# Side-chain swaps in a minibinder against MEMO1

The target is the protein MEMO1.

Target sequence: MSNRGNCRDAKHAGAWYSASGAQLNAQLEGWLSHAHSSFRPARAIIAPHAGYTYCGACAAHAYKQVDPTVTRRVFILGPSHHVALSRCALSPAEIYKTPLYDLRIDQKVYAELGKTGMFDRMTQKTDLDEHSIEMHLPYTAKAMER

Starting minibinder: MRNIPILASIDSIPDVLDFLDDQDKDDLIVVSSDSGKEAKRTGKKLFDYLPSLRKYDVIMNGKRVKFEDLDN

In silico complex, binder last:
């Protein structure tokens, strides 16, 4: 199977959000169409990491404020649900897969963060088990597609 | 494929926020939170650690979060 560097698979596709790119796109379009862009461009949003049937419509009000013509880099911060961490941990992956399209992790930024000595690297298992970041990847892909 | 910096989960928000406060207006910070109580607490942390965000308001589930709304 293709292994273009370290890929993190979309572990919760088909359960917490649709694994069909076409269906997922249509759902996100529908939810976003009911939100206003009154606060564009947002510098920070807070959004849930629950299944999209529960949170997709609500999260659209935050994600609608993202302006892909302005925003160039997206930093996603989430809690660690399964492993106690003493400091922030970076994904060991280079690519996050979504049913819409793959998101490339900025390795220059990761290198700069690593030089600070303030960040750990999580194991592949910890990364894959943690849903708090993953649940934002399809919405981020959608909001940034332009 | 888009080249988007994505940080995995954190337990030390101040360290990451200090780094990000040096970034310009083309960085977006997405904070993952699942409850209204957790989201409100996280929003307060953002304003406490990134004073520059007080000019731009944080969008929490479709609502603008102002610093004064977090003092209570």
């Amino acid at each position: 199977m293709s292994n273009r560097g370290n890929c993190r698979d979309a572990k919760h596709a088909g359960a917490w959000y649709s694994a069909s790119g076409a269906q997922l796109n249509a759902q996100l379009e529908g939810w976003l169409s009911h939100a206003h862009s009154s606060f564009r461009p947002a510098r920070a949003i807070i959004a849930p990491h629950a299944g999209y049937t529960y949170c997709g419509a609500c999260a659209a009000h935050a994600y609608k404020q993202v302006d892909p013509t302005v925003t160039r880099r997206v930093f996603i911060l989430g809690p660690s649900h399964h492993v106690a961490l003493s400091r922030c941990a970076l994904s060991p992956a280079e690519i996050y897969k979504t049913p819409l399209y793959d998101l490339r992790i900025d390795q220059k930024v990761y290198a700069e963060l690593g030089k600070t000595g303030m960040f750990d690297r999580m194991t592949q298992k910890t990364d894959l088990d943690e849903h708090s970041i993953e649940m934002h990847l399809p919405y981020t892909a959608k909001a940034m597609e332009r | 494929m888009r080249n988007i910096p994505i940080l995995a989960s954190i337990d030390s928000i101040p360290d990451v926020l200090d780094f990000l406060d040096d970034q310009d207006k083309d960085d977006l910070i997405v904070v993952s939170s699942d409850s209204g109580k957790e989201a409100k607490r996280t929003g307060k942390k953002l304003f406490d650690y990134l004073p520059s965000l007080r000019k731009y308001d944080v969008i929490m589930n479709g609502k603008r979060v102002k610093f004064e709304d977090l003092d209570n």

All structures and outcomes here are computed, and statements about binding reflect the predicted quality of the interface, with no experiment behind them.

## The binder's ends and its two strands

The starting binder is the first reference, and the first swap is Met60→Leu, at a loop residue that rests on target Ile46. The design scores level with the reference, so methionine stays. Leucine touches the same isoleucine, which suggests that either hydrophobic side chain can cover this spot.

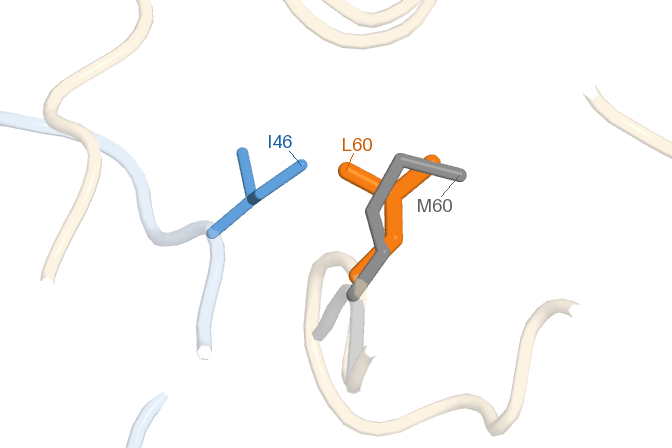
Met60→Leu beside target Ile46, with the old side chain in gray, the new one in orange and target residues in blue. Throughout, dashed lines are the polar contacts of just the one model drawn; the description keeps to bonds found in a majority of the models.

Arg2→Glu reverses a charge in the binder's first strand, where arginine lies against target Tyr101 and Met144 and hydrogen-bonds to the backbones of Arg104 and Met144. Predicted binding hardly changes, and the swap is not kept. Glutamate only grazes target Arg72 and Arg104, and binder Met1 loses its contacts too, so this tip probably contributes little in this pose.

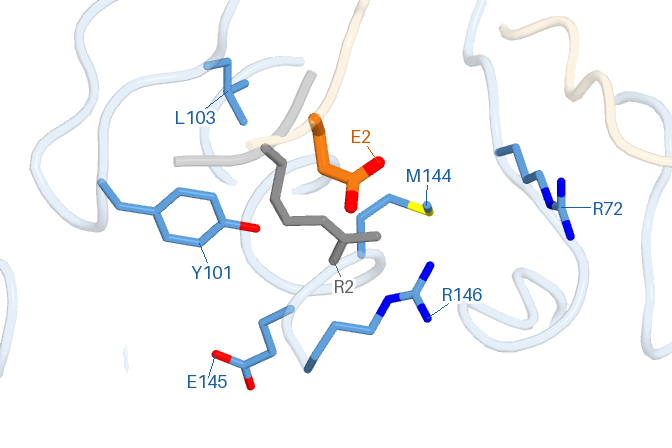
Arg2→Glu, with target Arg72, Tyr101, Met144 and Glu145.

Ile10→Phe enlarges a binder loop residue that touches target Leu77 and Cys88 and shares a backbone hydrogen bond with Gly78. The calculation has no clear preference, and isoleucine stays. The ring keeps those contacts and also reaches target Leu90 and Phe119, a reminder that touching more of the target need not improve a design.

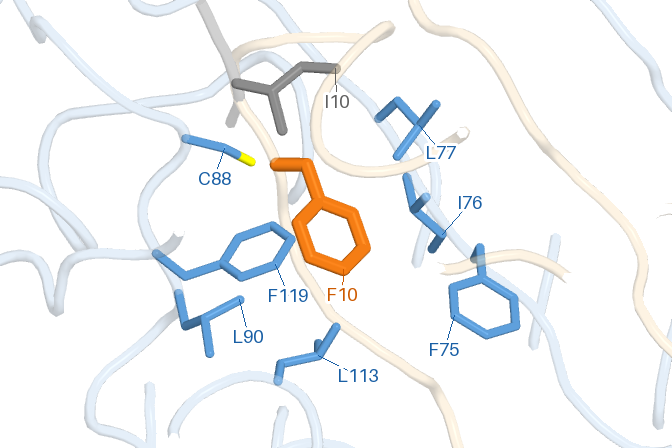
Ile10→Phe among target Leu77, Cys88, Leu90 and Phe119.

Arg2→Lys preserves the positive charge of the binder residue lying against target Tyr101 and Met144. The modelled interaction is about as strong as before, and the reference stands. Lysine retains the hydrogen bonds and touches target Tyr101 and Glu145. Since glutamate is tolerated as well, charge seems unimportant here.

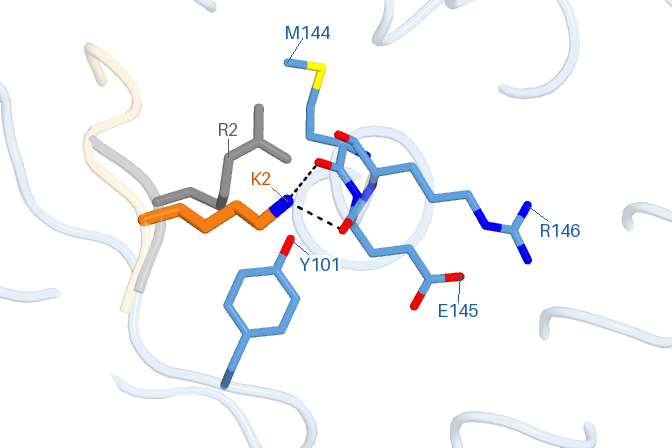
Arg2→Lys near target Tyr101, Met144 and Glu145.

Val30→Trp puts a large ring in the binder's second strand. Valine sits among target Ile45, Ile76 and His136, while its backbone pairs with Phe75 and Leu77. By the model, this design is far less likely to bind, and it is dropped. No reliable bound arrangement emerges. Strand pairing fixes the direction in which a side chain points, so tryptophan probably cannot escape a space suited to valine.

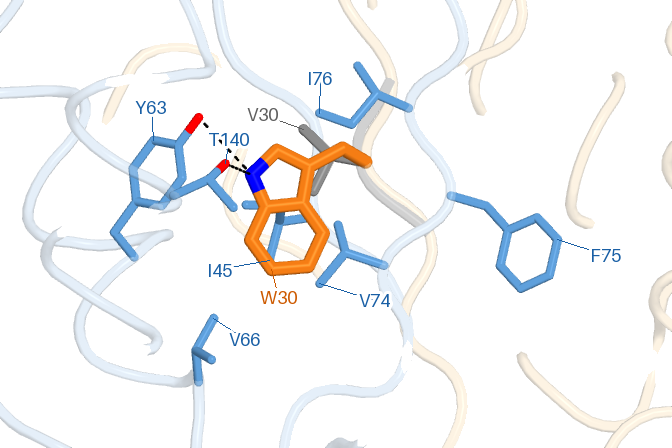
Val30→Trp, with target Ile45, Tyr63, Phe75 and Ile76.

Leu7→Pro changes a first-strand residue that contacts target Phe75, Leu77 and Leu113. The result is a near tie, and leucine remains. Proline sits elsewhere, against target Met122 and Ile133, with a backbone hydrogen bond to Ala89. Proline lacks an amide hydrogen and often disrupts strands, so its acceptance suggests that this stretch can rearrange at little cost.

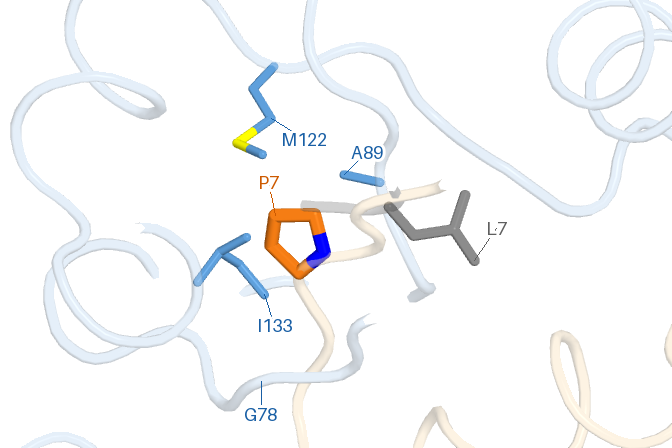
Leu7→Pro, with the old binder laid onto the new pose, near target Ala89, Met122 and Ile133.

Next door, Ile6→Phe replaces a residue that leans on target Ile76 and Tyr96 and hydrogen-bonds through its backbone to Tyr110. Predicted binding is much the same, so the swap is set aside. Phenylalanine pairs with the backbone of target Val74 and meets Phe75, Leu90, Tyr110 and Leu113. The change of partners again suggests a loosely seated strand.

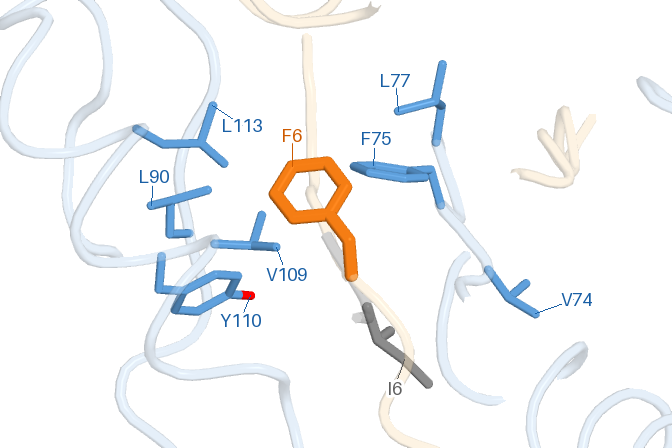
Ile6→Phe among target Val74, Phe75, Leu90, Tyr110 and Leu113.

## Around the target's Phe39 to Ile46 segment

Asp57→Asn removes the charge from a binder loop residue that has no steady contact with the target. The calculation strongly favors this design, which becomes the reference. Asn57 rests on target Phe39, hydrogen-bonds to the backbones of Phe39 and Pro41, and pairs its own backbone with Arg43 and Ala44.

The likely reason is that asparagine's amide can donate hydrogen bonds to backbone carbonyls, which a charged aspartate of nearly the same shape cannot do. The pose also shifts, with binder Arg2 trading its backbone partner from target Arg104 to Val74, so some of the benefit may arise far from the swap.

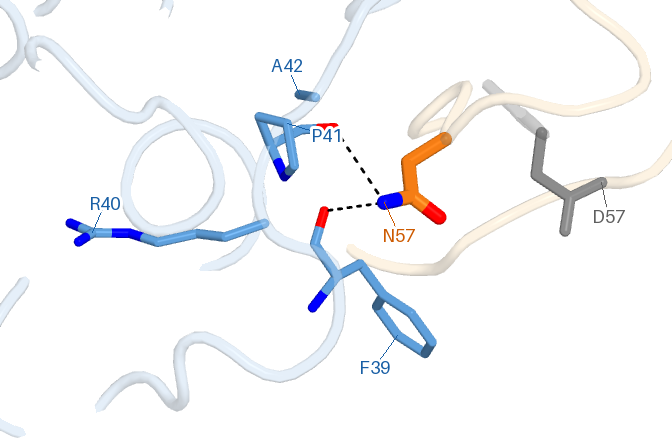
Asp57→Asn beside target Phe39, Arg40, Pro41 and Ala42.

Ile29→Asp places a charge in the binder's second strand, where isoleucine touches target Ala44 and Leu77 and pairs with the backbones of Arg43 and Ile45. The swap is predicted to impair binding severely and is rejected. The model cannot place this binder with confidence. A carboxylate here would probably have to shed its water among nonpolar neighbors that offer nothing in return.

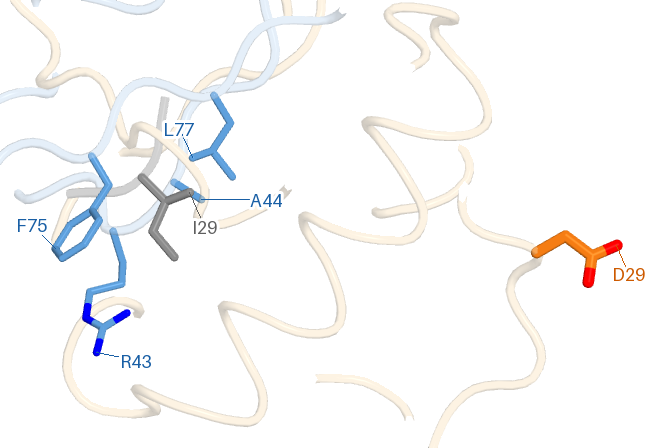
Ile29→Asp, with the variant laid onto the earlier design's pose, near target Arg43, Ala44, Phe75 and Leu77.

Leu46→Val shortens a side chain in the binder's second helix that meets the target's Ile46. This design scores far below the reference, so leucine stays. Valine makes no lasting contact with the target. Its shorter reach is a plausible cause, and its branching close to the backbone also suits a helix less well.

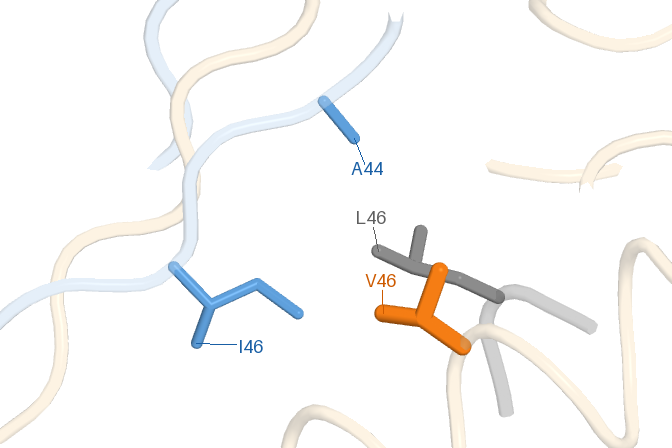
Binder Leu46→Val beside target Ala44 and Ile46.

Tyr56→Trp enlarges a binder loop ring that lies against target Arg43. The modelled interaction gets weaker, and tyrosine is retained. Tryptophan still touches that arginine, but the pose shifts and binder Met1 loses contact with target Leu103 and Met144. The larger ring may disturb how the binder sits, though the local contacts do not explain the loss.

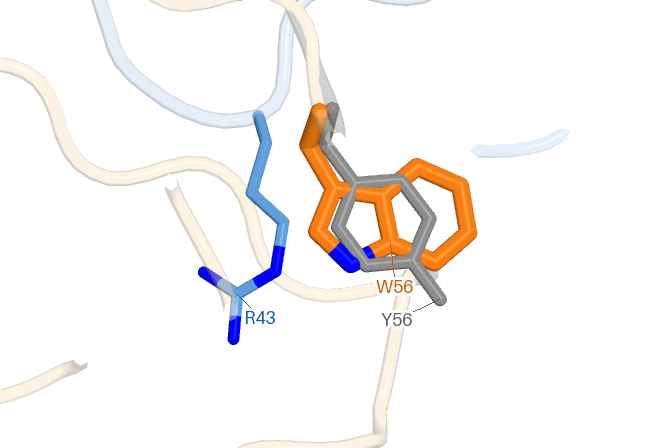
Tyr56→Trp next to target Arg43.

## Along the target's Arg72 to Gly78 segment

Ile6→Met revisits a binder residue that, in the current reference, pairs with the backbones of target Ile76 and Gly78 and touches Leu77 and Leu90. By the model, binding is about equally likely, and the reference is unchanged. Methionine preserves these contacts and adds target Phe75. Together with the earlier phenylalanine, this suggests that several hydrophobic shapes will serve.

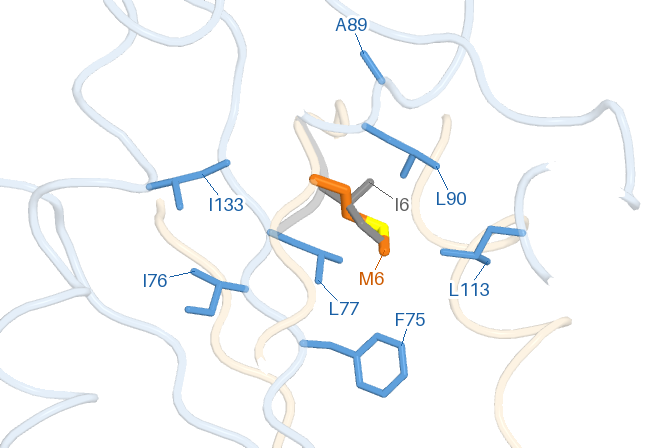
Ile6→Met among target Phe75, Ile76, Leu77 and Leu90.

Asp26→Ile makes a binder loop residue hydrophobic where it touches target Arg72 and bonds to its backbone. The calculation disfavors the swap, and aspartate stays. Isoleucine keeps that bond, adds one to target Val70, and contacts Arg43, Val70 and Thr71, while binder Asp24 loses its hydrogen bond to target Arg43. An acidic side chain may simply suit this arginine-rich neighborhood better.

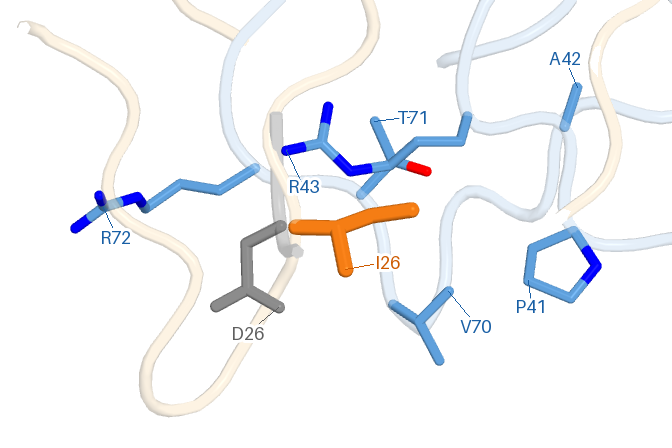
Asp26→Ile near target Arg43, Val70, Thr71 and Arg72.

Asp27→Tyr alters the start of the binder's second strand. Aspartate forms a salt bridge with target Arg73, touches Phe75 and hydrogen-bonds through its backbone to Arg43. The swap is predicted to improve binding and joins Asn57 in the reference. Tyrosine gives up the salt bridge, keeps the backbone bond and lies against target Arg43, Arg73 and Phe75. Nearby, binder Gln23 and Asp24 gain hydrogen bonds to target Arg73. A broad ring probably covers the arginines and phenylalanine well enough to outweigh the lost charge pair.

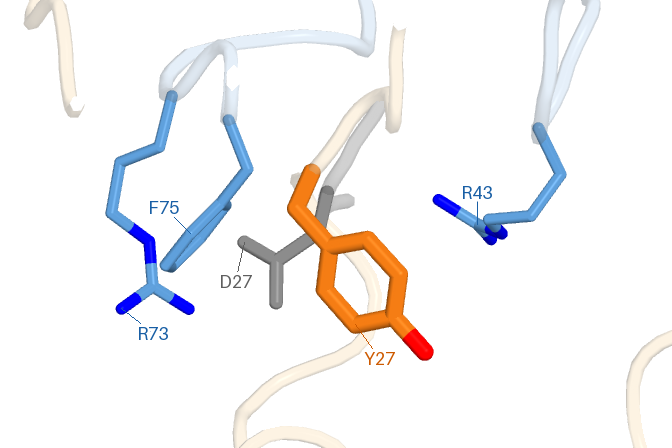
Asp27→Tyr with target Arg43, Arg73 and Phe75.

Asn3→Leu replaces a polar residue in the binder's first strand that touches target Leu103 and pairs with the backbones of Arg104 and Asp106. The modelled interaction gets stronger, and this design takes over as the reference. Leucine holds the same backbone bonds while reaching target Ile76, Tyr96 and Leu137 as well as Leu103. These neighbors are largely hydrophobic, so burying leucine among them is likely more favorable than burying an amide.

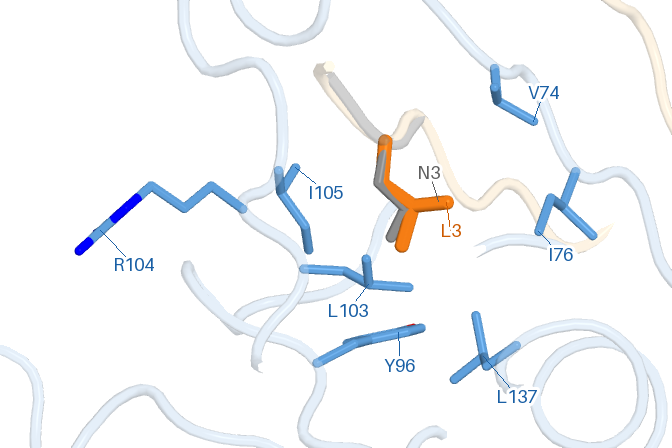
Asn3→Leu among target Ile76, Tyr96, Leu103 and Leu137.

## Target Arg43 and the binder's N-terminal tip

Lys25→Asp reverses the charge of a binder loop residue that rests against target Arg43. The design scores about even with the reference and is not carried forward. Aspartate makes a salt bridge and a backbone hydrogen bond with that arginine. The pairing looks attractive, but competition from water may leave little net gain.

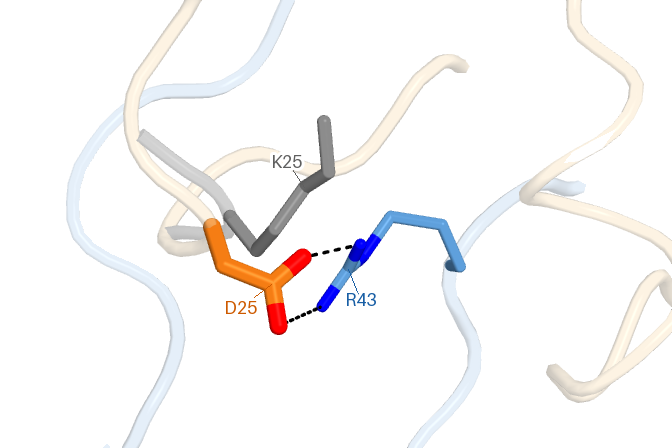
Lys25→Asp beside target Arg43.

Met1→Gln puts a polar side chain at the binder's tip, where methionine contacts target Val74 and Met144. Predicted binding holds steady, and methionine is kept. Glutamine retains only the contact with target Met144, suggesting that little depends on this terminal side chain.

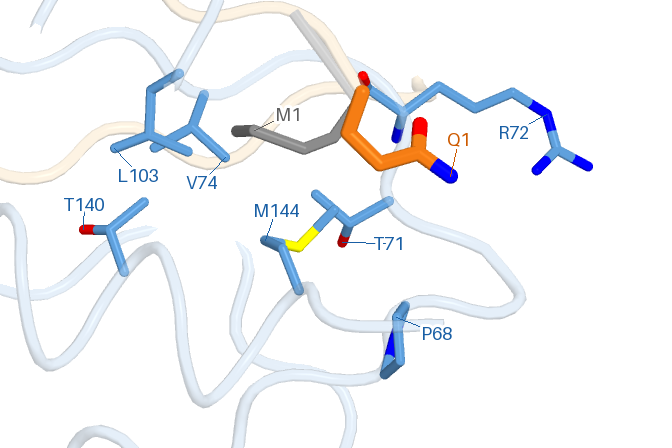
Met1→Gln near target Val74, Leu103, Thr140 and Met144.

Leu53→Pro changes a residue in the binder's third helix that leans on target Arg43. The modelled interaction gets much weaker, and the swap is discarded. Proline has no stable target contact, and binder Asn57 loses its hydrogen bond to the backbone of target Pro41. Proline probably distorts the helix and displaces the loop that follows it.

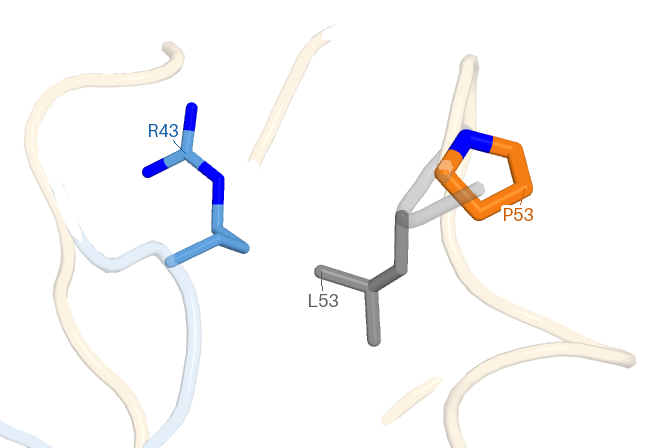
Leu53→Pro next to target Arg43.

## The whole interface

The best design overall carries Asn3→Leu + Asp27→Tyr + Asp57→Asn. It scores far above the starting binder, and its interface is predicted with confidence.

Its sequence is: MRLIPILASIDSIPDVLDFLDDQDKDYLIVVSSDSGKEAKRTGKKLFDYLPSLRKYNVIMNGKRVKFEDLDN

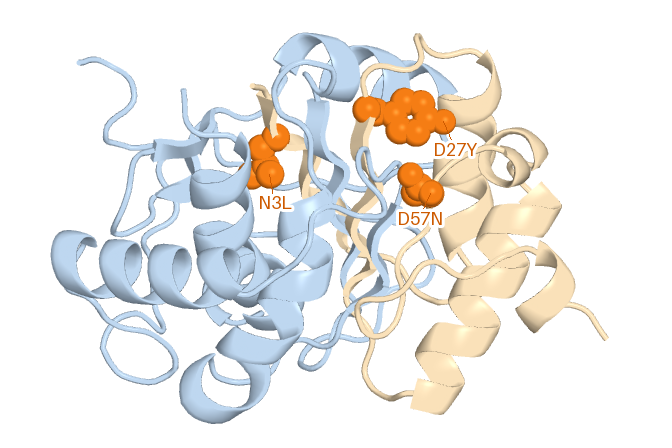
The final complex, with the target in pale blue, the binder in pale orange and the side chains that differ from the start as orange spheres.

The predictions favor a binder that pairs its strands with the target's backbone, along Arg43 to Ala47 and Arg72 to Gly78. In the binder's second strand, they favor a hydrophobic residue at position 29, a compact one at 30 and tyrosine over aspartate at 27. In its first strand, they favor leucine at position 3, reaching toward target Ile76, Tyr96 and Leu137. The largest gain comes from a neutral amide at binder position 57, which can bond to the backbone of the target's Phe39 loop. Binder Leu46, Leu53 and Tyr56 are worth preserving against target Ile46 and Arg43.

The calculation argues against aspartate at binder position 29, tryptophan at 30 or 56, valine at 46, proline at 53 and isoleucine in place of Asp26. Binder positions 1, 2, 6, 7, 10, 25 and 60 tolerate the swaps tried without a clear gain, even where a new hydrophobic contact or salt bridge appears.